The target is Mediator of RNA polymerase II transcription subunit 28, from Mesangiospermae.

Target sequence: MSEVQQESPVLSLPLPTPSQSQQHKQWEEMMACVAALEAALLPCLPARELQAVDRSAHSSHQIDVERHARDFMEAAKKLQLYFISLQHEDQPTKEEMLRKEISIMEDELKIKSELIRKHKNLIEAWRKELKEQLDRHITELQRV

Starting sequence of the 64-residue minibinder: PSAADRARDEASIQRILNTFGGILSDDLVDYYYRRFREAADELDHEKFFAVLRAFILRLVKELQ

Co-folded model of the target and the binder:
């Protein structure tokens, strides 16, 4: 969930996190290409109900497939250029950098998951306490 | 899943593997094919794309 850099025509990327080095920016661009591949492949998969908005029963299958194939190839070219760039860089230093990027992504995922869980628990505890206060006041008002 | 759905999923998987699989050994390509095939047969798009992300990260690792 940390890579919300889909270039969907409906929604721009809502994650402006300018904090890291050029390594982080290169990794973000790679993950945007992965997201573009996902977007190009999703309509070609059998359970396409999530794309029903633009694909109501009327849509032309051949035109959509041709557009998605073009989008796939463009994203694939960008990824291939990224891989060529890695091959021209010194590989021993790349292993350490890639491990660090993966670790950073995993840490960001854990942090966001922990925050969501903490806020969910806080809201749940609040709702429970509010309900208990309300029930207690209702019971007191209805006592003989 | 229908035979048409399986054929469409197979085309998607082969497109990914044909585009990038030359970077990996045949054993790794076969491993990721099985992972993609499993996710597609389960109709689990999130699993499918998780496999795709893992595949791309493995490609990066192999180019080190």
């Amino acid at each position: 969930m940390s890579e919300v850099q889909q270039e969907s025509p409906v929604l721009s990327l809502p994650l402006p996190t300018p904090s890291q080095s050029q390594q982080h920016k290169q990794w973000e661009e790679m993950m945007a290409c992965v997201a573009a591949l996902e977007a190009a492949l999703l309509p070609c998969l059998p359970a396409r109900e999530l794309q029903a908005v633009d694909r109501s029963a009327h849509s032309s299958h051949q035109i959509d497939v041709e557009r998605h194939a073009r989008d796939f190839m463009e994203a694939a070219k960008k990824l291939q250029l990224y891989f060529i760039s890695l091959q021209h860089e010194d590989q021993p230093t790349k292993e350490e950098m890639l491990r660090k990027e993966i670790s950073i992504m995993e840490d960001e995922l854990k942090i966001k998951s922990e925050l969501i869980r903490k806020h969910k628990n806080l809201i749940e505890a609040w709702r429970k306490e509010l309900k208990e206060q309300l029930d207690r006041h209702i019971t007191e008002l209805q006592r003989v | 899943p229908s035979a048409a759905d399986r054929a469409r999923d197979e085309a998607s998987i082969q497109r990914i593997l044909n585009t990038f699989g030359g970077i990996l050994s045949d054993d790794l390509v076969d491993y990721y094919y099985r992972r993609f095939r499993e996710a597609a047969d389960e109709l689990d798009h999130e699993k499918f794309f998780a496999v795709l992300r893992a595949f791309i990260l493995r490609l990066v690792k192999e180019l080190q």

Nothing here has been measured: the structures and all effects on binding are a model's predictions.

The first design adds D9N + F49Y to the starting binder, and the modelled interface deteriorates. One mutation removes a negative charge from helix 1, and the other puts a hydroxyl on an aromatic ring in helix 3. Neither design can be placed reliably on the target, so contacts offer no explanation. The starting sequence remains the running best.

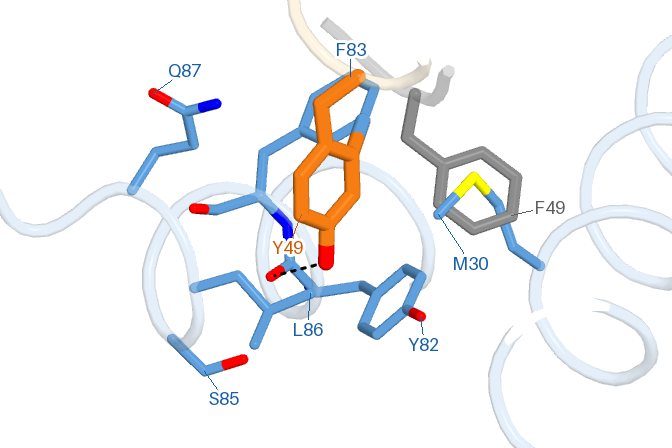
F49Y near target M30, Y82, F83 and L86, with the old binder overlaid on the new pose, the old side chain gray, the new one orange and target residues blue. Here and below, any dashes link polar atoms that lie close in one sampled model; some don't hold up in repeat predictions, and the text doesn't count them.

R15Q + F49I is expected to hurt. Helix 1 exchanges a positive side chain for a neutral amide, while helix 3 trades a ring for a smaller, branched hydrophobe. The binder's position is still uncertain, and neither mutation can be singled out as the cause.

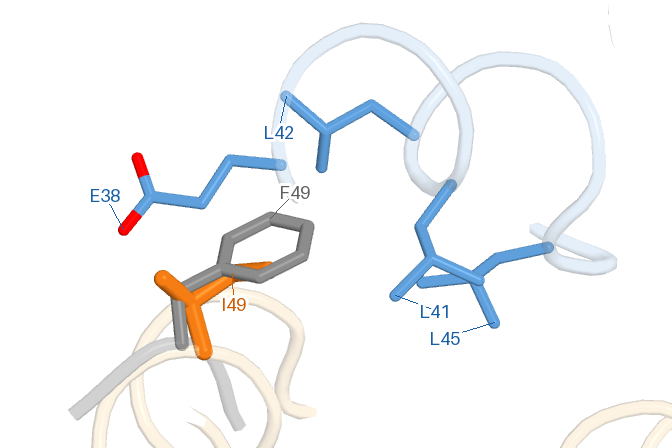
F49I beside target E38, L41, L42 and L45.

With I16A + H45Y, the modelled interface deteriorates relative to the start. Alanine removes most of a hydrophobic side chain from helix 1, and tyrosine enlarges a ring in helix 3. There is no dependable arrangement of the chains from which to read a reason, and the pair is dropped.

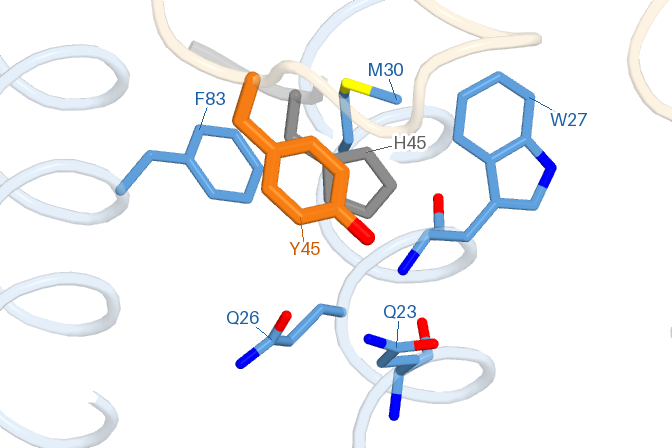
H45Y near target Q26, W27 and M30, with the old binder overlaid on the new pose.

S12V alone leaves the modelled interface essentially unchanged. Replacing a small polar side chain in helix 1 with a hydrophobic one does not settle where the binder sits, and the starting sequence is retained.

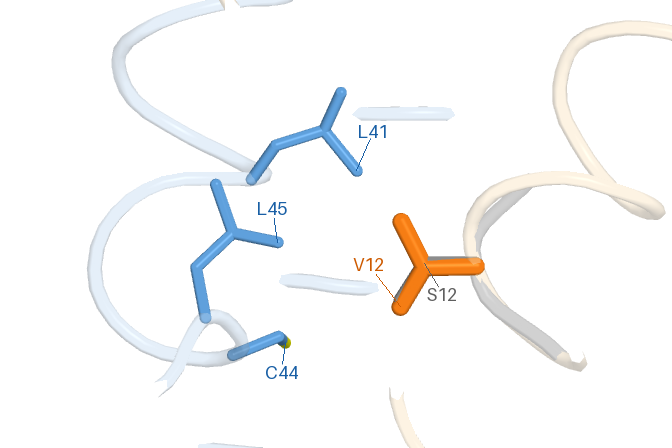
S12V beside target L41, C44 and L45, with the old binder overlaid on the new pose.

The next design carries I23W, and the modelled interface improves greatly. The binder now takes up a well-defined position, with its W23, in helix 1, lying against target Q80, F83 and Q87 and forming a hydrogen bond to Q87. These residues fall on successive turns of one target helix. A broad indole ring can plausibly span them where isoleucine cannot, and it also brings a hydrogen-bond donor. This design becomes the running best.

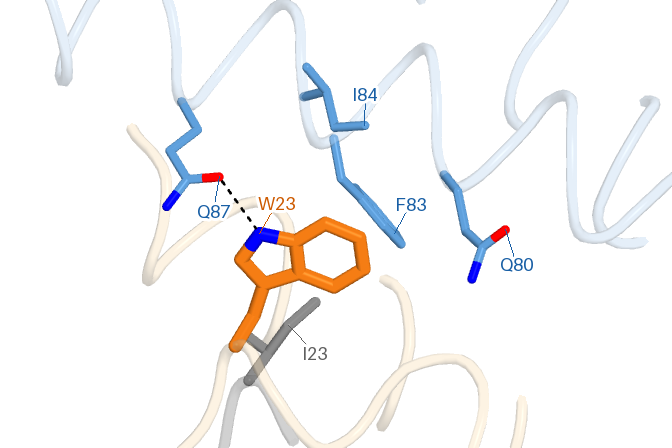
I23W with target Q80, F83, I84 and Q87.

On that background, V60L is expected to hurt severely. Binder V60, in helix 3, rests against target L86, whereas the leucine design has no reliable placement. Both side chains are hydrophobic, so the difficulty is probably one of shape: leucine branches farther from the backbone and may not fit the space that valine occupies. Valine stays.

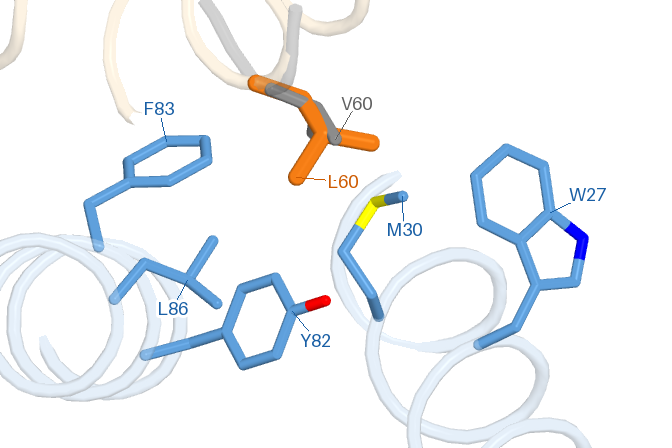
V60L among target W27, M30, Y82, F83 and L86.

L59E makes the modelled interface deteriorate sharply. In the running best, L59 of helix 3 meets target F83, the same ring that binder W23 contacts. With glutamate, the model can no longer position the binder with confidence. The likely reason is the cost of burying a charge against a nonpolar ring, and the mutation is rejected.

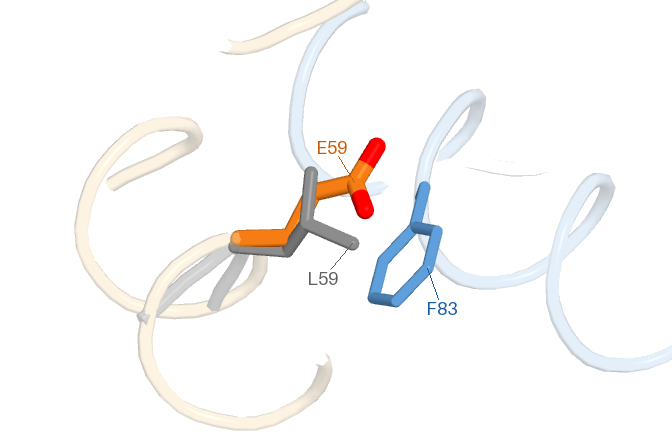
L59E beside target F83, with the variant overlaid on the earlier pose.

Under R53P + L57Y, the modelled interface deteriorates greatly. Beforehand, binder R53 forms a salt bridge with target E38 and binder L57 lies against target W27; afterwards the docking is uncertain. Proline removes the charge and may distort helix 3, while tyrosine adds bulk and a polar tip one turn along. Either could be responsible, and neither is kept.

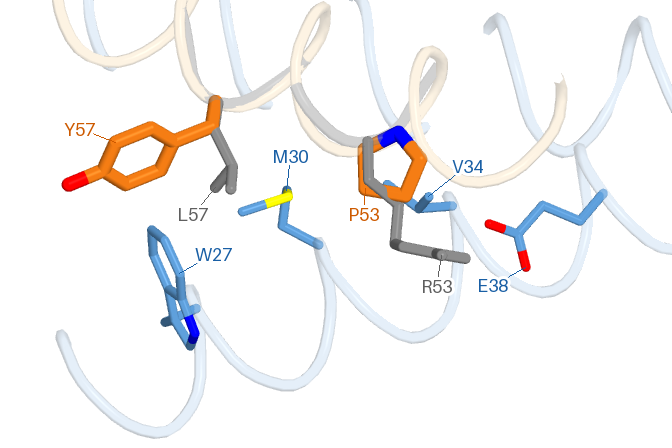
R53P + L57Y with target W27, M30, V34 and E38, the variant overlaid on the earlier pose.

S12V + R15L, both in helix 1, is expected to help. Binder V12 only grazes target L41 and C44, as serine does, and binder L15 takes over arginine's contact with target F72. Elsewhere, binder H45 gains target A47, while binder I16, T19 and F49 lose their packing against target F72, Q80 and L41, respectively. Leucine may cover F72 without the cost of sheltering a charge, but the credit cannot be divided, since S12V was tested alone only in a poorly placed binder. Both mutations join I23W in the running best.

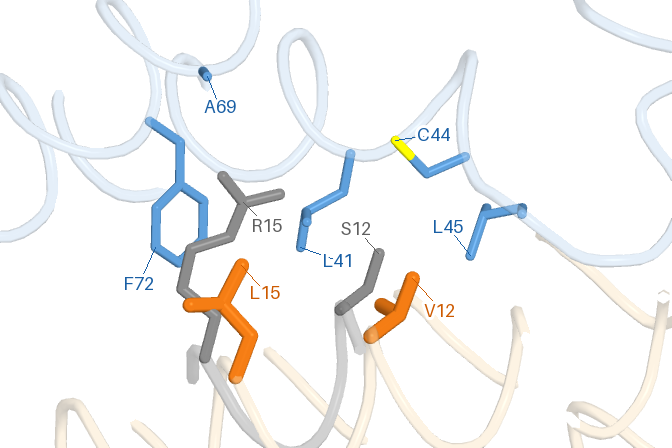
S12V + R15L with target L41, C44, L45, A69 and F72.

When L15Y follows, the modelled interface deteriorates steeply. Tyrosine still lies against target F72, and binder H45 loses its contact with target A47, a small difference that hardly explains so large an effect. A rigid ring may fit this site less well than leucine, even with an aromatic partner opposite. The binder keeps L15.

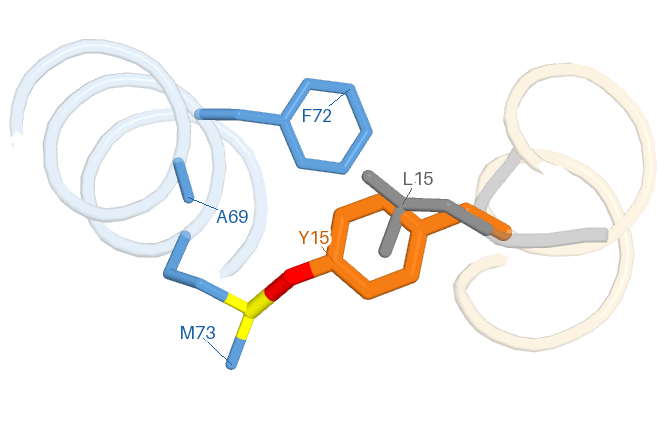
L15Y beside target A69, F72 and M73.

L15F + F49Y is expected to hurt badly. In the running best, binder L15 contacts target F72, and binder F49 sits against target E38, L42 and L45; the new design lacks a trustworthy placement. The result agrees with a ring being unwelcome at position 15, but a hydroxyl among the target's leucines could also be costly. Both mutations are set aside.

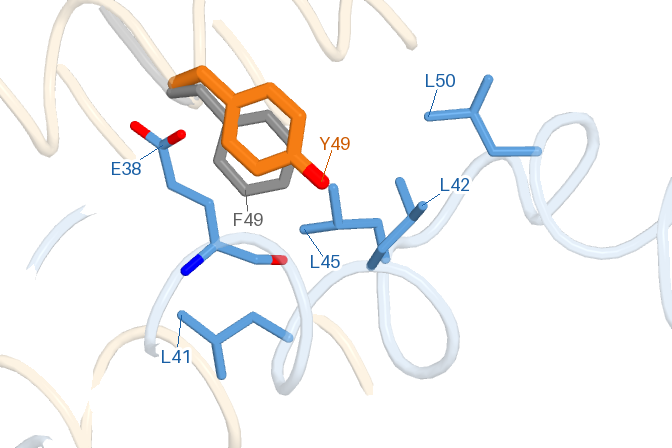
F49Y among target E38, L41, L42 and L45, with the variant overlaid on the earlier pose.

With R8I, in helix 1, the modelled interface improves. The arginine lies along target C44 and hydrogen-bonds to its backbone, whereas isoleucine only brushes C44 and P46. Meanwhile binder D5 gains a contact with target P46, binder L43 loses its own, and binder F49 recovers target L41. A shorter, uncharged side chain may let the binder settle better around the start of this target loop, outweighing the lost bond. R8I is carried forward.

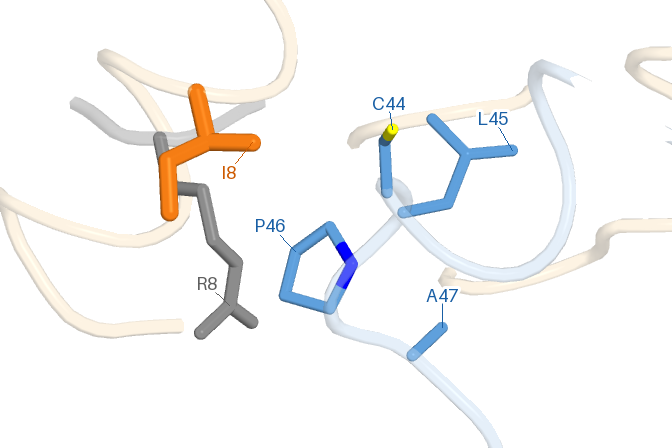
R8I beside target C44, L45, P46 and A47.

The modelled interface deteriorates with W23N + V60I. Binder W23 covers target Q80 and F83 and hydrogen-bonds to Q87, but asparagine makes no persistent contact. Binder I60 extends valine's contact with target L86 to M30, Y82 and F83, and binder I16 and I56 pick up target F72 and L79, respectively. Given the effect of I23W alone, losing the indole probably outweighs these additions, although the effect of V60I itself is unknown. The running best stands.

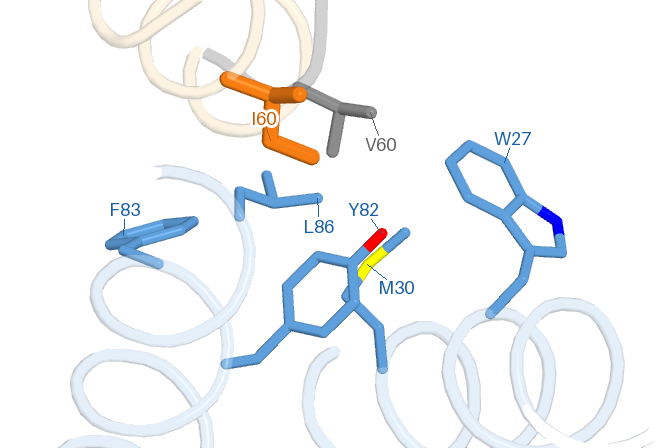
V60I among target W27, M30, Y82, F83 and L86.

D9S + L59I is expected to help. In helix 1, serine makes only glancing contact with target P46, against which aspartate rests. In helix 3, isoleucine preserves the hydrophobic contact with target F83. Binder L43 returns to target P46, and binder W23 loses its hydrogen bond to target Q87, which suggests that this bond is dispensable. Removing a charge beside the proline or reshaping the contact with F83 could account for the gain, but the contacts do not decide between them. Both mutations enter the running best.

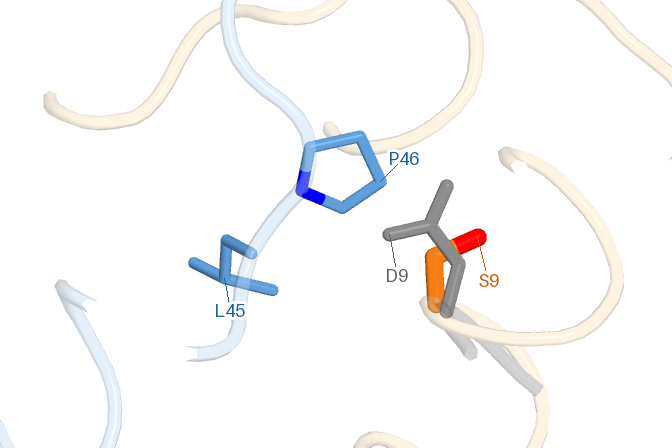
D9S beside target L45 and P46.

T19W + L43Q leaves the modelled interface about where it was. Binder W19, in helix 1, keeps the backbone hydrogen bond to target Q80 and spreads over F72, M73, A76, K77 and Q80. In the binder's loop, L43 rests on target P46 and R48, whereas glutamine merely skims these and Q51. Binder W23 gains a hydrogen bond to target Q80, and binder L63 loses target Q87. Gains and losses may cancel, and the pair is not adopted.

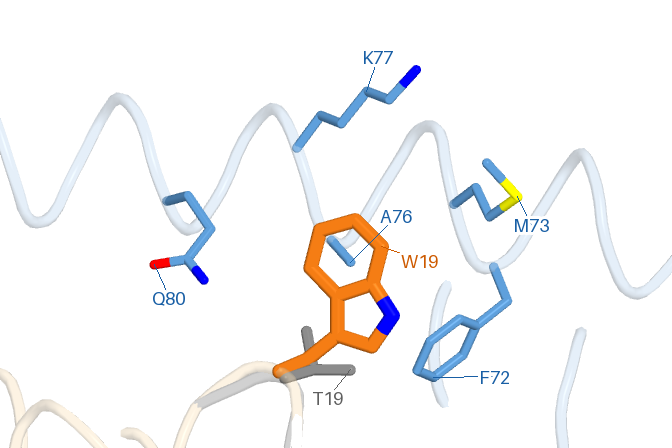
T19W with target F72, M73, A76, K77 and Q80, the old binder overlaid on the new pose.

H45Y is expected neither to help nor to hurt. Either ring, early in helix 3, lies against target L42 and L45 and hydrogen-bonds to the backbone of P46. Tyrosine packs against target P46 instead of A47, while binder L43 loses P46. The two side chains appear to do much the same job, and histidine is retained.

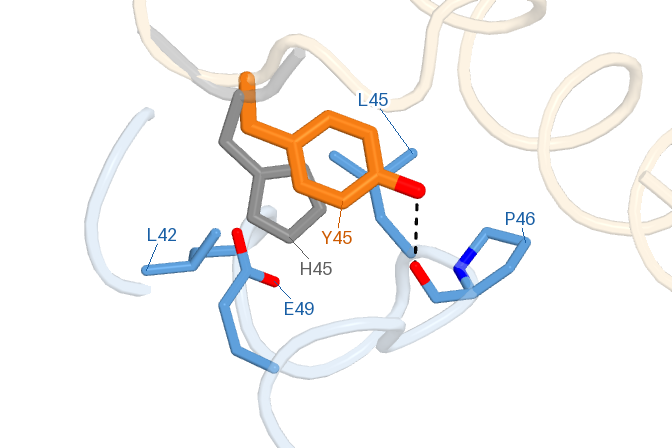
H45Y with target L42, L45, P46 and E49, the old binder overlaid on the new pose.

After L63N, the modelled interface shows no appreciable change. Leucine, near the end of helix 3, contacts target F83, L86 and Q87; asparagine instead makes a hydrogen bond to Q87, and binder V12 loses its packing against target L41. A polar bond may compensate for hydrophobic contact this close to the binder's terminus. The mutation is not carried forward.

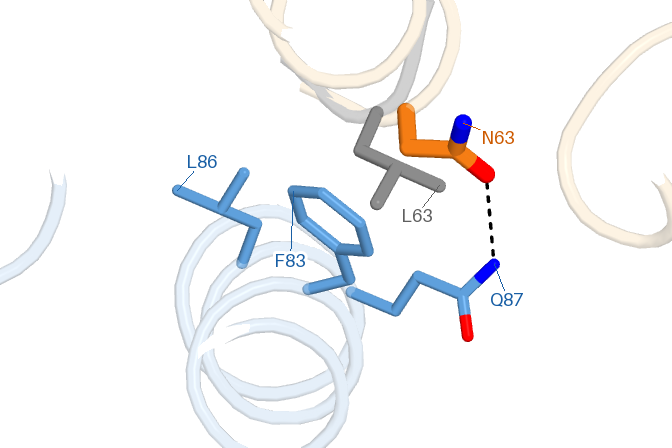
L63N beside target F83, L86 and Q87.

The best design overall carries R8I + D9S + S12V + R15L + I23W + L59I. Its modelled interface is greatly improved over the start and is predicted with confidence.

Final sequence: PSAADRAISEAVIQLILNTFGGWLSDDLVDYYYRRFREAADELDHEKFFAVLRAFILRIVKELQ

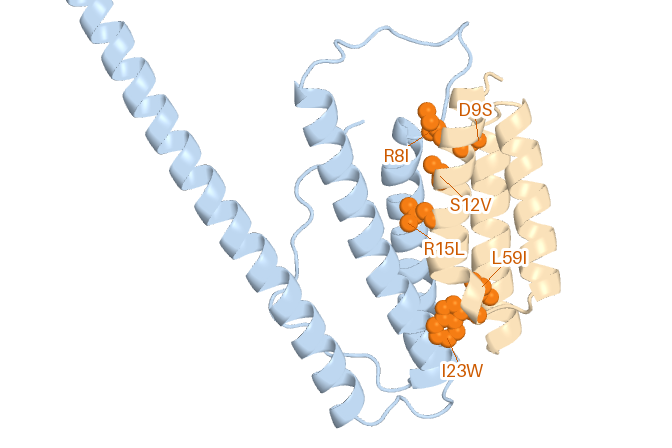
The whole final complex, with the target pale blue, the binder pale orange and the side chains that differ from the start as orange spheres.

The predictions favor a binder that covers the target's hydrophobic helical surface with helices 1 and 3. The clearest preference is for tryptophan at binder position 23, against target F83, I84 and Q87. Binder F20, I56, I59 and L63 also gather around target F83, with F20 reaching L37, A76, L79 and Q80 as well. Position 59 is suited by an aliphatic side chain, position 60 by valine against target L86, and position 15 by leucine against target F72.

Toward the target's loop, the favored design places uncharged residues at binder positions 8, 9 and 12, and a hydrogen-bonding ring at 45 beside the backbone of target P46. It retains binder F49 against target L41, L42 and L45, and the salt bridge from binder R53 to target E38, although neither position was varied alone.

The predictions argue against glutamate at binder position 59, leucine at 60 and tyrosine at 15. Less directly, because the mutations came in pairs, they disfavor phenylalanine at 15, asparagine at 23, proline within helix 3 and replacement of F49. Positions 45 and 63 tolerate the alternatives tried, and additional contacts alone do not guarantee a better modelled interface.